# Fitting a minibinder to the charged surface of arsenate reductase

How does a small helical protein hold on to a surface with so little grease on it? That was the problem posed by this site on bacterial arsenate reductase. Its helices and loops presented lysines, arginines, threonines and an aspartate, all comfortable in water, and a binder has to repay such groups for any water it displaces.

The target sequence: MYKVYGIANCDTMKKAMTWLKENDIPFEFHDYKKKGIEKEKVQEWLTQKPWDVLINRAGTTWKKLSEEEKATDAATATELMLAKPSMIKRPIIEGDNIVMMGFNADNYQEVFK

The starting minibinder, 68 residues long: GFEDDDAQYDAFKAFLRDTLGVDPSFLTNGAPVDVDLVERRARGVDLSKIDSNVVDNYYDLVDEARAA

Co-folded model of the target and the binder:
């Protein structure tokens, strides 16, 4: 059973979850907007990925920050991700560990099939 | 990388400017976004033909503005 973290009102999320359903990959959806995200989960992810890989730096939420507000290390990145989960890349798909970030059908085929 | 992130964000700014007819300067100057105008203009667009990264930024912009 995989956990899929992200935001429901999101074109990339719809494509990812549709692909998983059509390919019979069971998952639970964790909606950042409804549940937020636990600090402990973010810290666990930071043992697996650099903070600047976890943050969607192409997104408006990150781009609208002043240079002083932008994260420069894992600790400041953690605080931003807890405060504004829309800044976290989506989806993050977790088995025991992170197995996928974002959506790419060829990568999904390789990882899940 | 950073260049890919900038290119994706530039694509979103171009969408606002060229497709919706909305000046994207509010993204950098701190002015409030006219979210009703942006959504009204977006209703005339077939979002299924727009890159997902642009559409996702559009939804984030609207969601953030409505939550503020």
């Amino acid at each position: 059973m995989y956990k899929v973290y992200g935001i429901a009102n999101c074109d990339t999320m719809k494509k990812a979850m549709t692909w998983l359903k059509e390919n019979d990959i069971p998952f639970e959806f964790h909606d950042y907007k409804k549940k937020g995200i636990e600090k402990e989960k973010v810290q666990e992810w930071l043992t697996q990925k650099p903070w600047d890989v976890l943050i969607n730096r192409a997104g408006t939420t990150w781009k609208k920050l002043s240079e002083e507000e932008k994260a420069t290390d894992a600790a400041t990145a953690t605080e931003l991700m807890l405060a504004k989960p829309s800044m976290i890349k989506r989806p993050i798909i977790e088995g025991d560990n992170i197995v996928m970030m974002g959506f790419n059908a060829d990568n999904y085929q390789e990882v899940f099939k | 990388g950073f260049e890919d992130d900038d290119a994706q964000y530039d694509a979103f700014k171009a969408f606002l400017r060229d497709t919706l007819g909305v000046d994207p300067s509010f993204l950098t100057n701190g002015a409030p976004v006219d979210v009703d105008l942006v959504e009204r203009r977006a209703r005339g667009v077939d979002l299924s033909k727009i890159d997902s990264n642009v559409v996702d930024n559009y939804y984030d912009l609207v969601d953030e503005a409505r939550a503020a």

Every structure and every effect on binding here was computed, and none was measured. Each variant was made from, and compared with, the best design so far, which we will call the template.

## 1. D5E

We begin in the binder's first helix, where D5 lay against target R57 and A58 and formed a salt bridge with the arginine. D5E was likely a wash, and the template stayed. Glutamate kept the same contacts, suggesting that there was room for a longer acid.

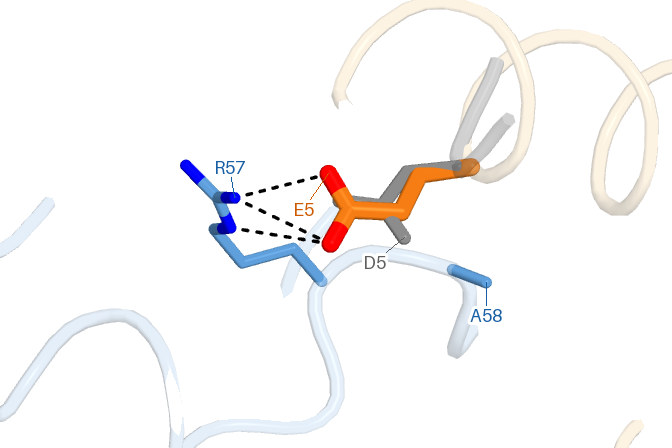
D5E beside target R57 and A58, with the old side chain in gray, the new one in orange and target residues in blue. In every panel, a dashed line is a polar contact in that particular model; some don't hold up in repeat predictions, and the text doesn't count them.

## 2. E64L

In binder helix 4, E64 only grazed target T61. The short version for E64L: far worse predicted binding. The variant had no reliable placement on the target and was dropped. So faint a contact does not explain this, though the negative charge may have mattered near the target's lysines.

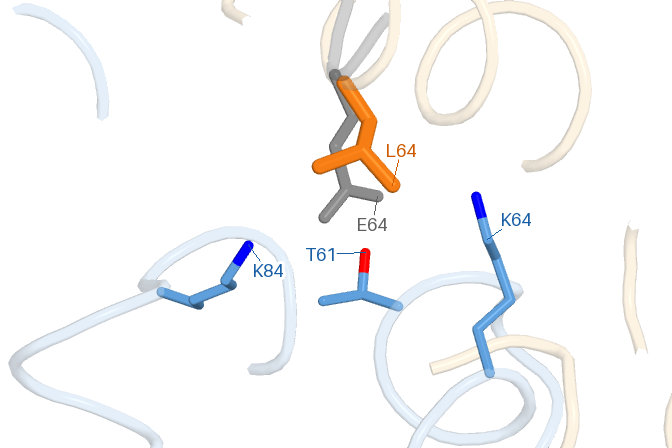
E64L laid onto the template's pose, with target T61, K64 and K84.

## 3. F2D

The ring of binder F2, in helix 1, rested against target R57. For F2D, the predicted outcome was a gain of affinity, and this variant became the template. The aspartate formed a salt bridge with R57, while binder F12 lost touch with target T60. The arginine apparently suited a second acid better than an aromatic ring.

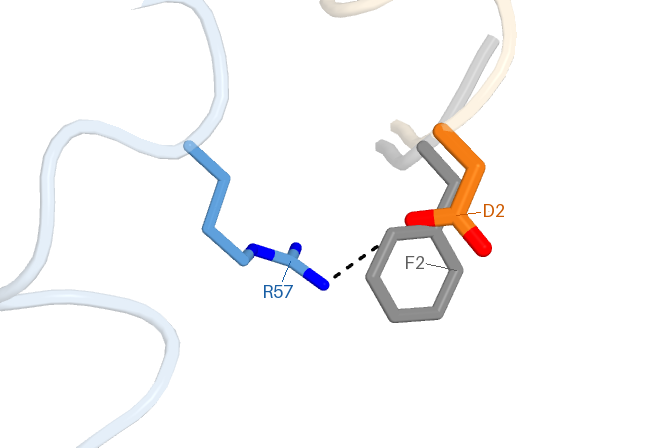
F2D beside target R57.

## 4. Q8R

Further along helix 1, binder Q8 leaned on target A58. The Q8R variant was predicted to keep about the template's affinity and was not adopted. Arginine still met A58, and binder F12 regained target T60, but binder E64 lost the hydrogen bond and packing it had by then with target T61. These changes may have offset one another.

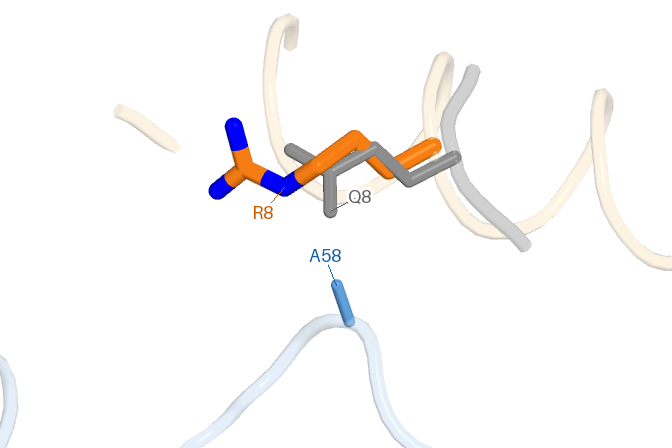
Q8R beside target A58.

## 5. Y9F and L61I

Binder Y9, in helix 1, sat against target T60 and K63, while L61, in helix 4, just brushed target T60 and K64. After Y9F and L61I, modelled binding improved, and both swaps entered the template.

F9 kept the tyrosine's partners, and binder I61, F12 and L27 all settled against target T60. Binder E64 traded target T61 for a salt bridge with target K64, and binder N57 left target G59. A snugger nonpolar collar around T60 was a plausible cause, though this variant could not divide the credit between the swaps.

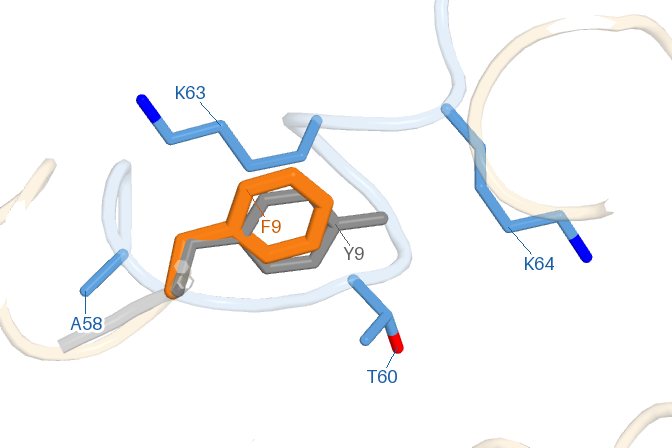
Y9F among target A58, T60, K63 and K64.

## 6. D56R and D60Y

In helix 4, binder D56 touched target C10 and D11 and made hydrogen bonds to T12 and the backbone of D11 and T12. Binder D60 paired with target R90. Together, D56R and D60Y were likely a major setback, and neither was kept. No dependable pose emerged. Two compact acids had become bulky groups, so charge, size or both could have been responsible.

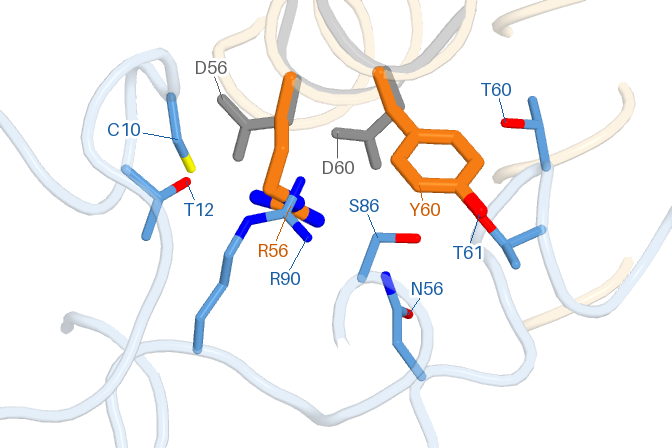
D56R and D60Y laid onto the template's pose, near target residues including C10, T12, T60 and R90.

## 7. D6S and L27Q

Binder D6, in helix 1, formed a salt bridge with target K63, and L27, in helix 2, lay against target T60 and K64. In brief, D6S with L27Q was predicted to give much weaker binding, so the template stood. The docking became uncertain, perhaps because an ion pair was removed just as a nonpolar contact turned polar.

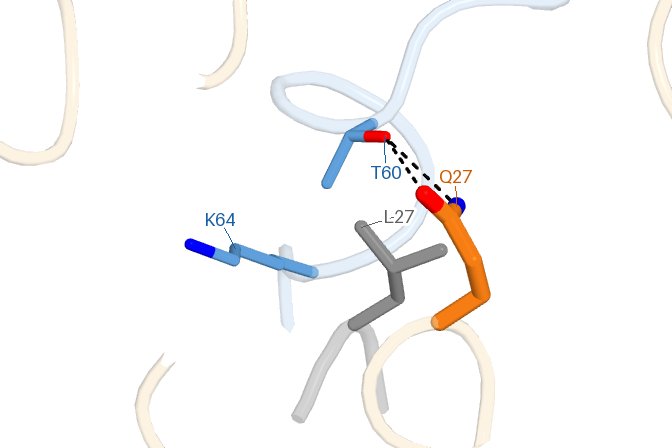
L27Q beside target T60 and K64.

## 8. D60N

D60N replaced the helix 4 acid that paired with target R90 by a neutral amide of similar shape. The predicted outcome was a loss of affinity, and the swap was set aside. N60 made hydrogen bonds to target T60 and T61, binder D56 took up R90, and binder N57 regained target G59. The rearrangement apparently did not repay the lost charge.

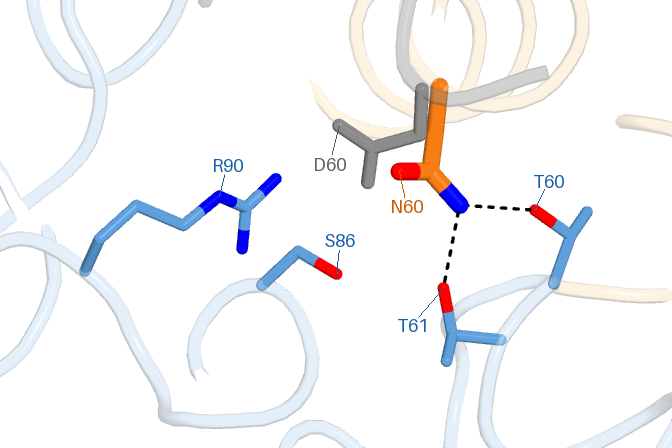
D60N among target T60, T61, S86 and R90.

## 9. E64R

Binder E64 now held a salt bridge to target K64, and E64R reversed its charge. This variant was expected to lose a great deal of affinity and was discarded. It had no trustworthy pose. Repulsion from the lysine was plausible, and the earlier leucine result suggested that losing the acid was costly in itself.

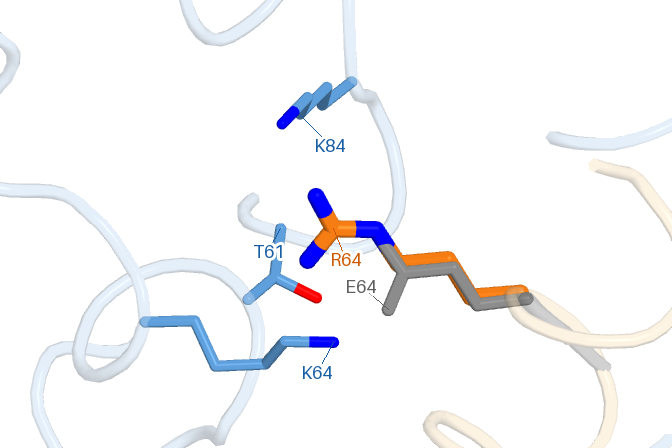
E64R laid onto the template's pose, with target T61, K64 and K84.

## 10. D6S

Here D6S came alone, changing the helix 1 partner of target K63. Computed binding deteriorated, and D6 stayed. Serine made no lasting target contact, which pointed to the missing salt bridge. The loss was smaller than with D6S and L27Q together, so the glutamine had probably done additional harm.

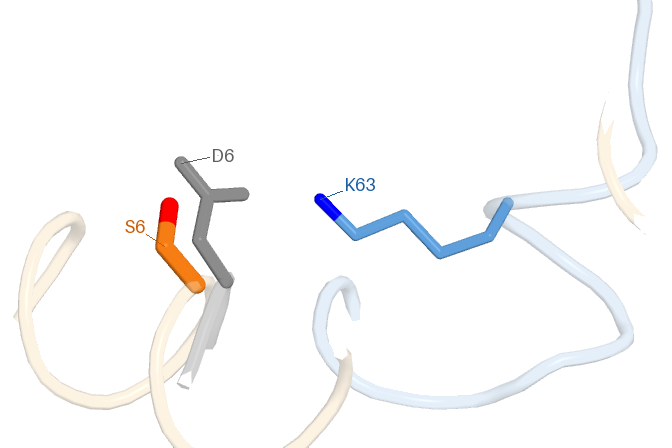
D6S beside target K63.

## 11. I61L

Binder I61 pressed against target T60, and I61L restored the original leucine while leaving F9 in place. This was likely a setback, so isoleucine remained. Leucine only skimmed target T60 and K64, and binder E64 lost its salt bridge, although binder N57 regained target G59. Since the two residues are isomers, shape seemed to matter, and L61I probably earned at least part of the earlier gain.

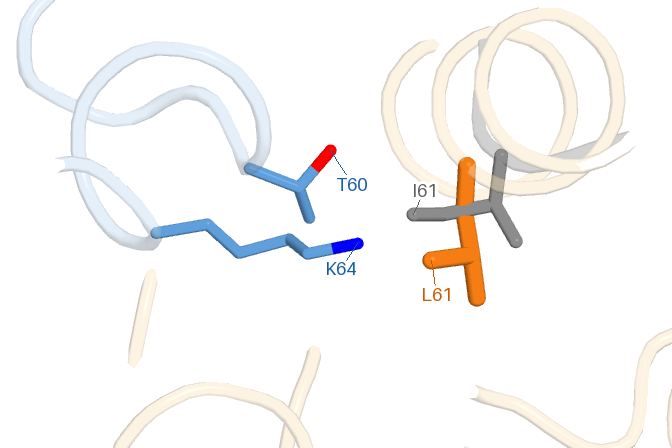
I61L beside target T60 and K64.

## 12. D56A

Recall that binder D56 made hydrogen bonds to the backbone of target D11 and T12, while sitting close to the like charge of D11. The short version for D56A: binding was expected to be far worse. No convincing complex was found, and the template was unchanged. A methyl group cannot accept hydrogen bonds, and those bonds presumably outweighed any repulsion between the acids.

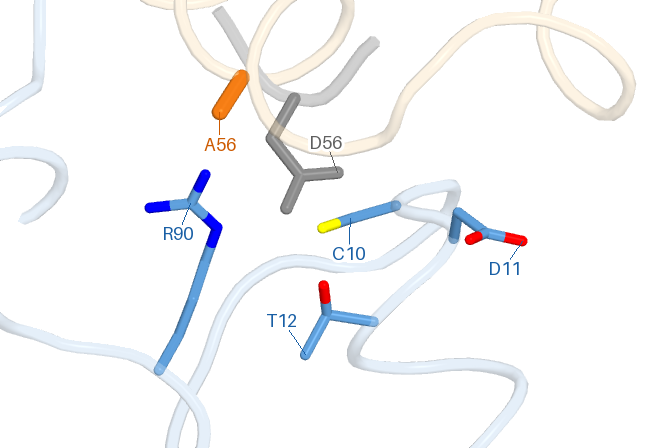
D56A among target C10, D11, T12 and R90.

## 13. F9E

The ring of binder F9 lay across target T60 and K63, and F9E put an acid beside that lysine. The prediction was a large loss of affinity, and F9 was retained. The variant had no well-defined pose. Unlike the ring at binder position 2, this one seemed to supply packing that a charge could not replace.

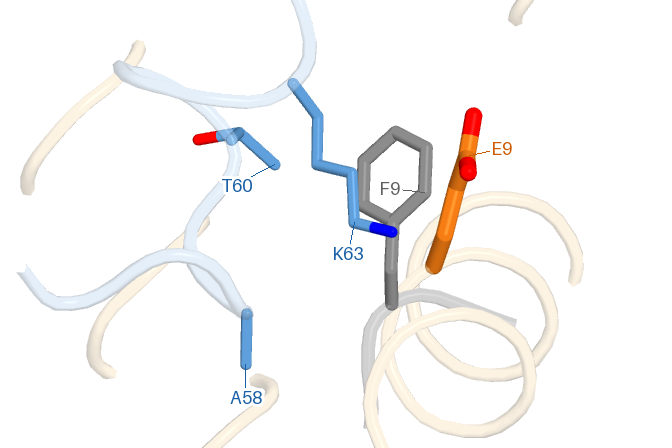
F9E among target A58, T60 and K63.

## 14. D63E

In helix 4, binder D63 made a hydrogen bond to target N9 and a salt bridge with target K33. The D63E variant was predicted to lose affinity and was not carried forward. Glutamate kept the bridge but lost the hydrogen bond. Binder D56 also stopped packing against target D11, while binder N57 regained target G59. The extra methylene probably spoiled a close polar fit.

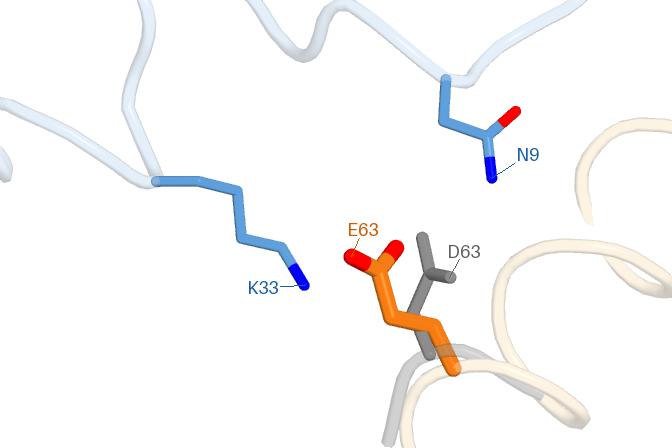
D63E beside target N9 and K33.

## 15. E39L and S52D

Binder E39, in helix 3, had no persistent target contact. S52, in helix 4, touched target D11 and made hydrogen bonds to it and to target K15. After E39L and S52D, predicted binding deteriorated sharply, and both were dropped. The binder could not be placed reliably. A new acid beside D11 was a reasonable suspect, but E39L also removed a charge, and neither swap was tried alone.

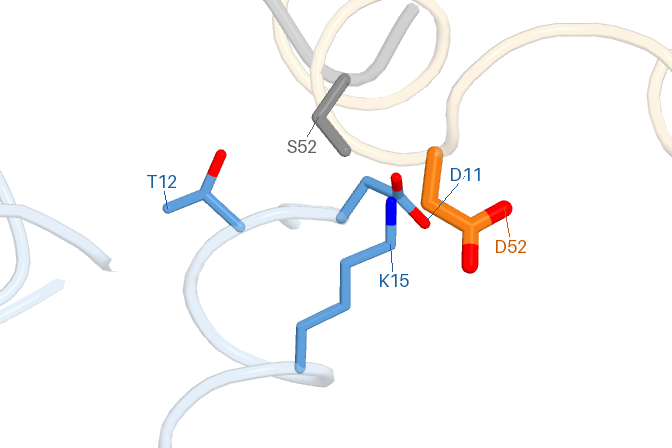
S52D laid onto the template's pose, with target D11, T12 and K15.

## 16. D5F

Back in helix 1, binder D5 still touched target A58 and paired with target R57. D5F was likely a severe setback, so the aspartate stayed. The ring met both residues, but the salt bridge was gone, the pose shifted, and binder L27 lost target K64. Since glutamate had been tolerated here, charge appeared to matter more than exact length.

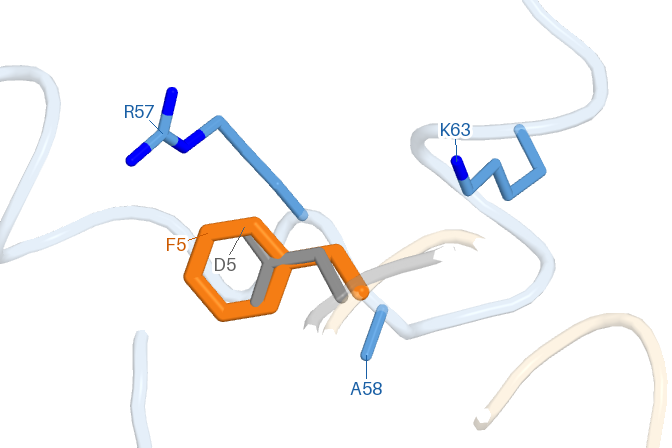
D5F among target R57, A58 and K63.

## 17. E64P

E64P put proline in place of the helix 4 partner of target K64. In short, modelled binding was much worse, and the template held. There was no credible pose. Proline may have disturbed the helix, but the lost carboxylate was what this swap shared with leucine and arginine.

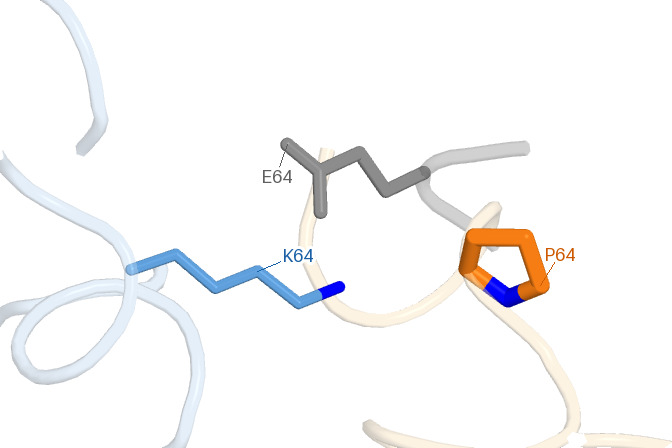
E64P beside target K64.

## 18. V55A and D56E

In helix 4, binder V55 rested on target D11, next to D56 and its hydrogen bonds to target D11 and T12. The variant with V55A and D56E was expected to lose substantial affinity and was not kept. Its placement was uncertain even though the charge was preserved. The longer acid may have missed the backbone, or alanine may have offered too little packing, and the pair could not tell us which.

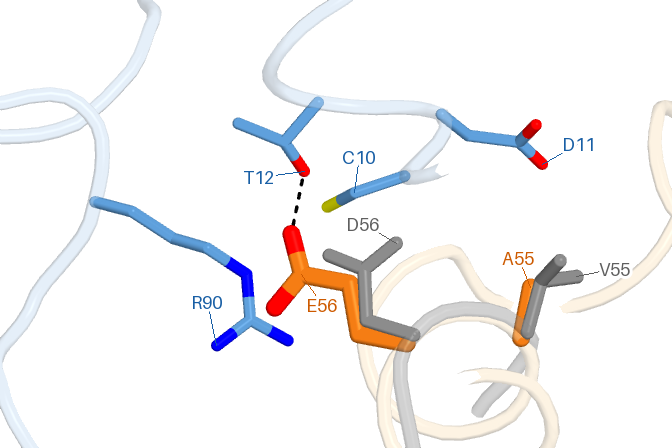
V55A and D56E among target C10, D11, T12 and R90.

## What the target asked of a binder

The best design carried F2D, Y9F and L61I. It was predicted to bind far better than the start, with a confidently modelled interface.

Its sequence: GDEDDDAQFDAFKAFLRDTLGVDPSFLTNGAPVDVDLVERRARGVDLSKIDSNVVDNYYDIVDEARAA

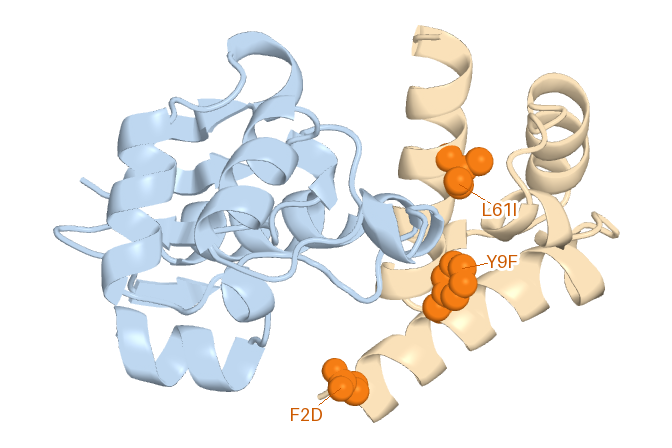
The whole final complex, with the target in pale blue, the binder in pale orange and the F2D, Y9F and L61I side chains as orange spheres.

So what did the predictions favor? First, acids facing the target's bases: binder D2 and D5 at R57, D6 at K63, D60 at R90, D63 at K33 and E64 at K64. Either acid served at position 5, whereas position 63 preferred the shorter one.

Second, they favored aspartate at binder position 56, against the backbone of target D11 and T12, with S52 and V55 alongside, though those neighbors were only changed in paired swaps. Third, they favored a nonpolar collar around target T60, built from binder F9, F12, L27 and I61, with isoleucine preferred to leucine at 61.

The predictions argued against neutralizing or reversing the interface acids, even one that seemed hardly to touch. They also argued against adding acids indiscriminately, clearly at binder position 9 and possibly at 52. In these models, a new acid helped where it could meet a target base without giving up the packing that the interface appeared to depend on.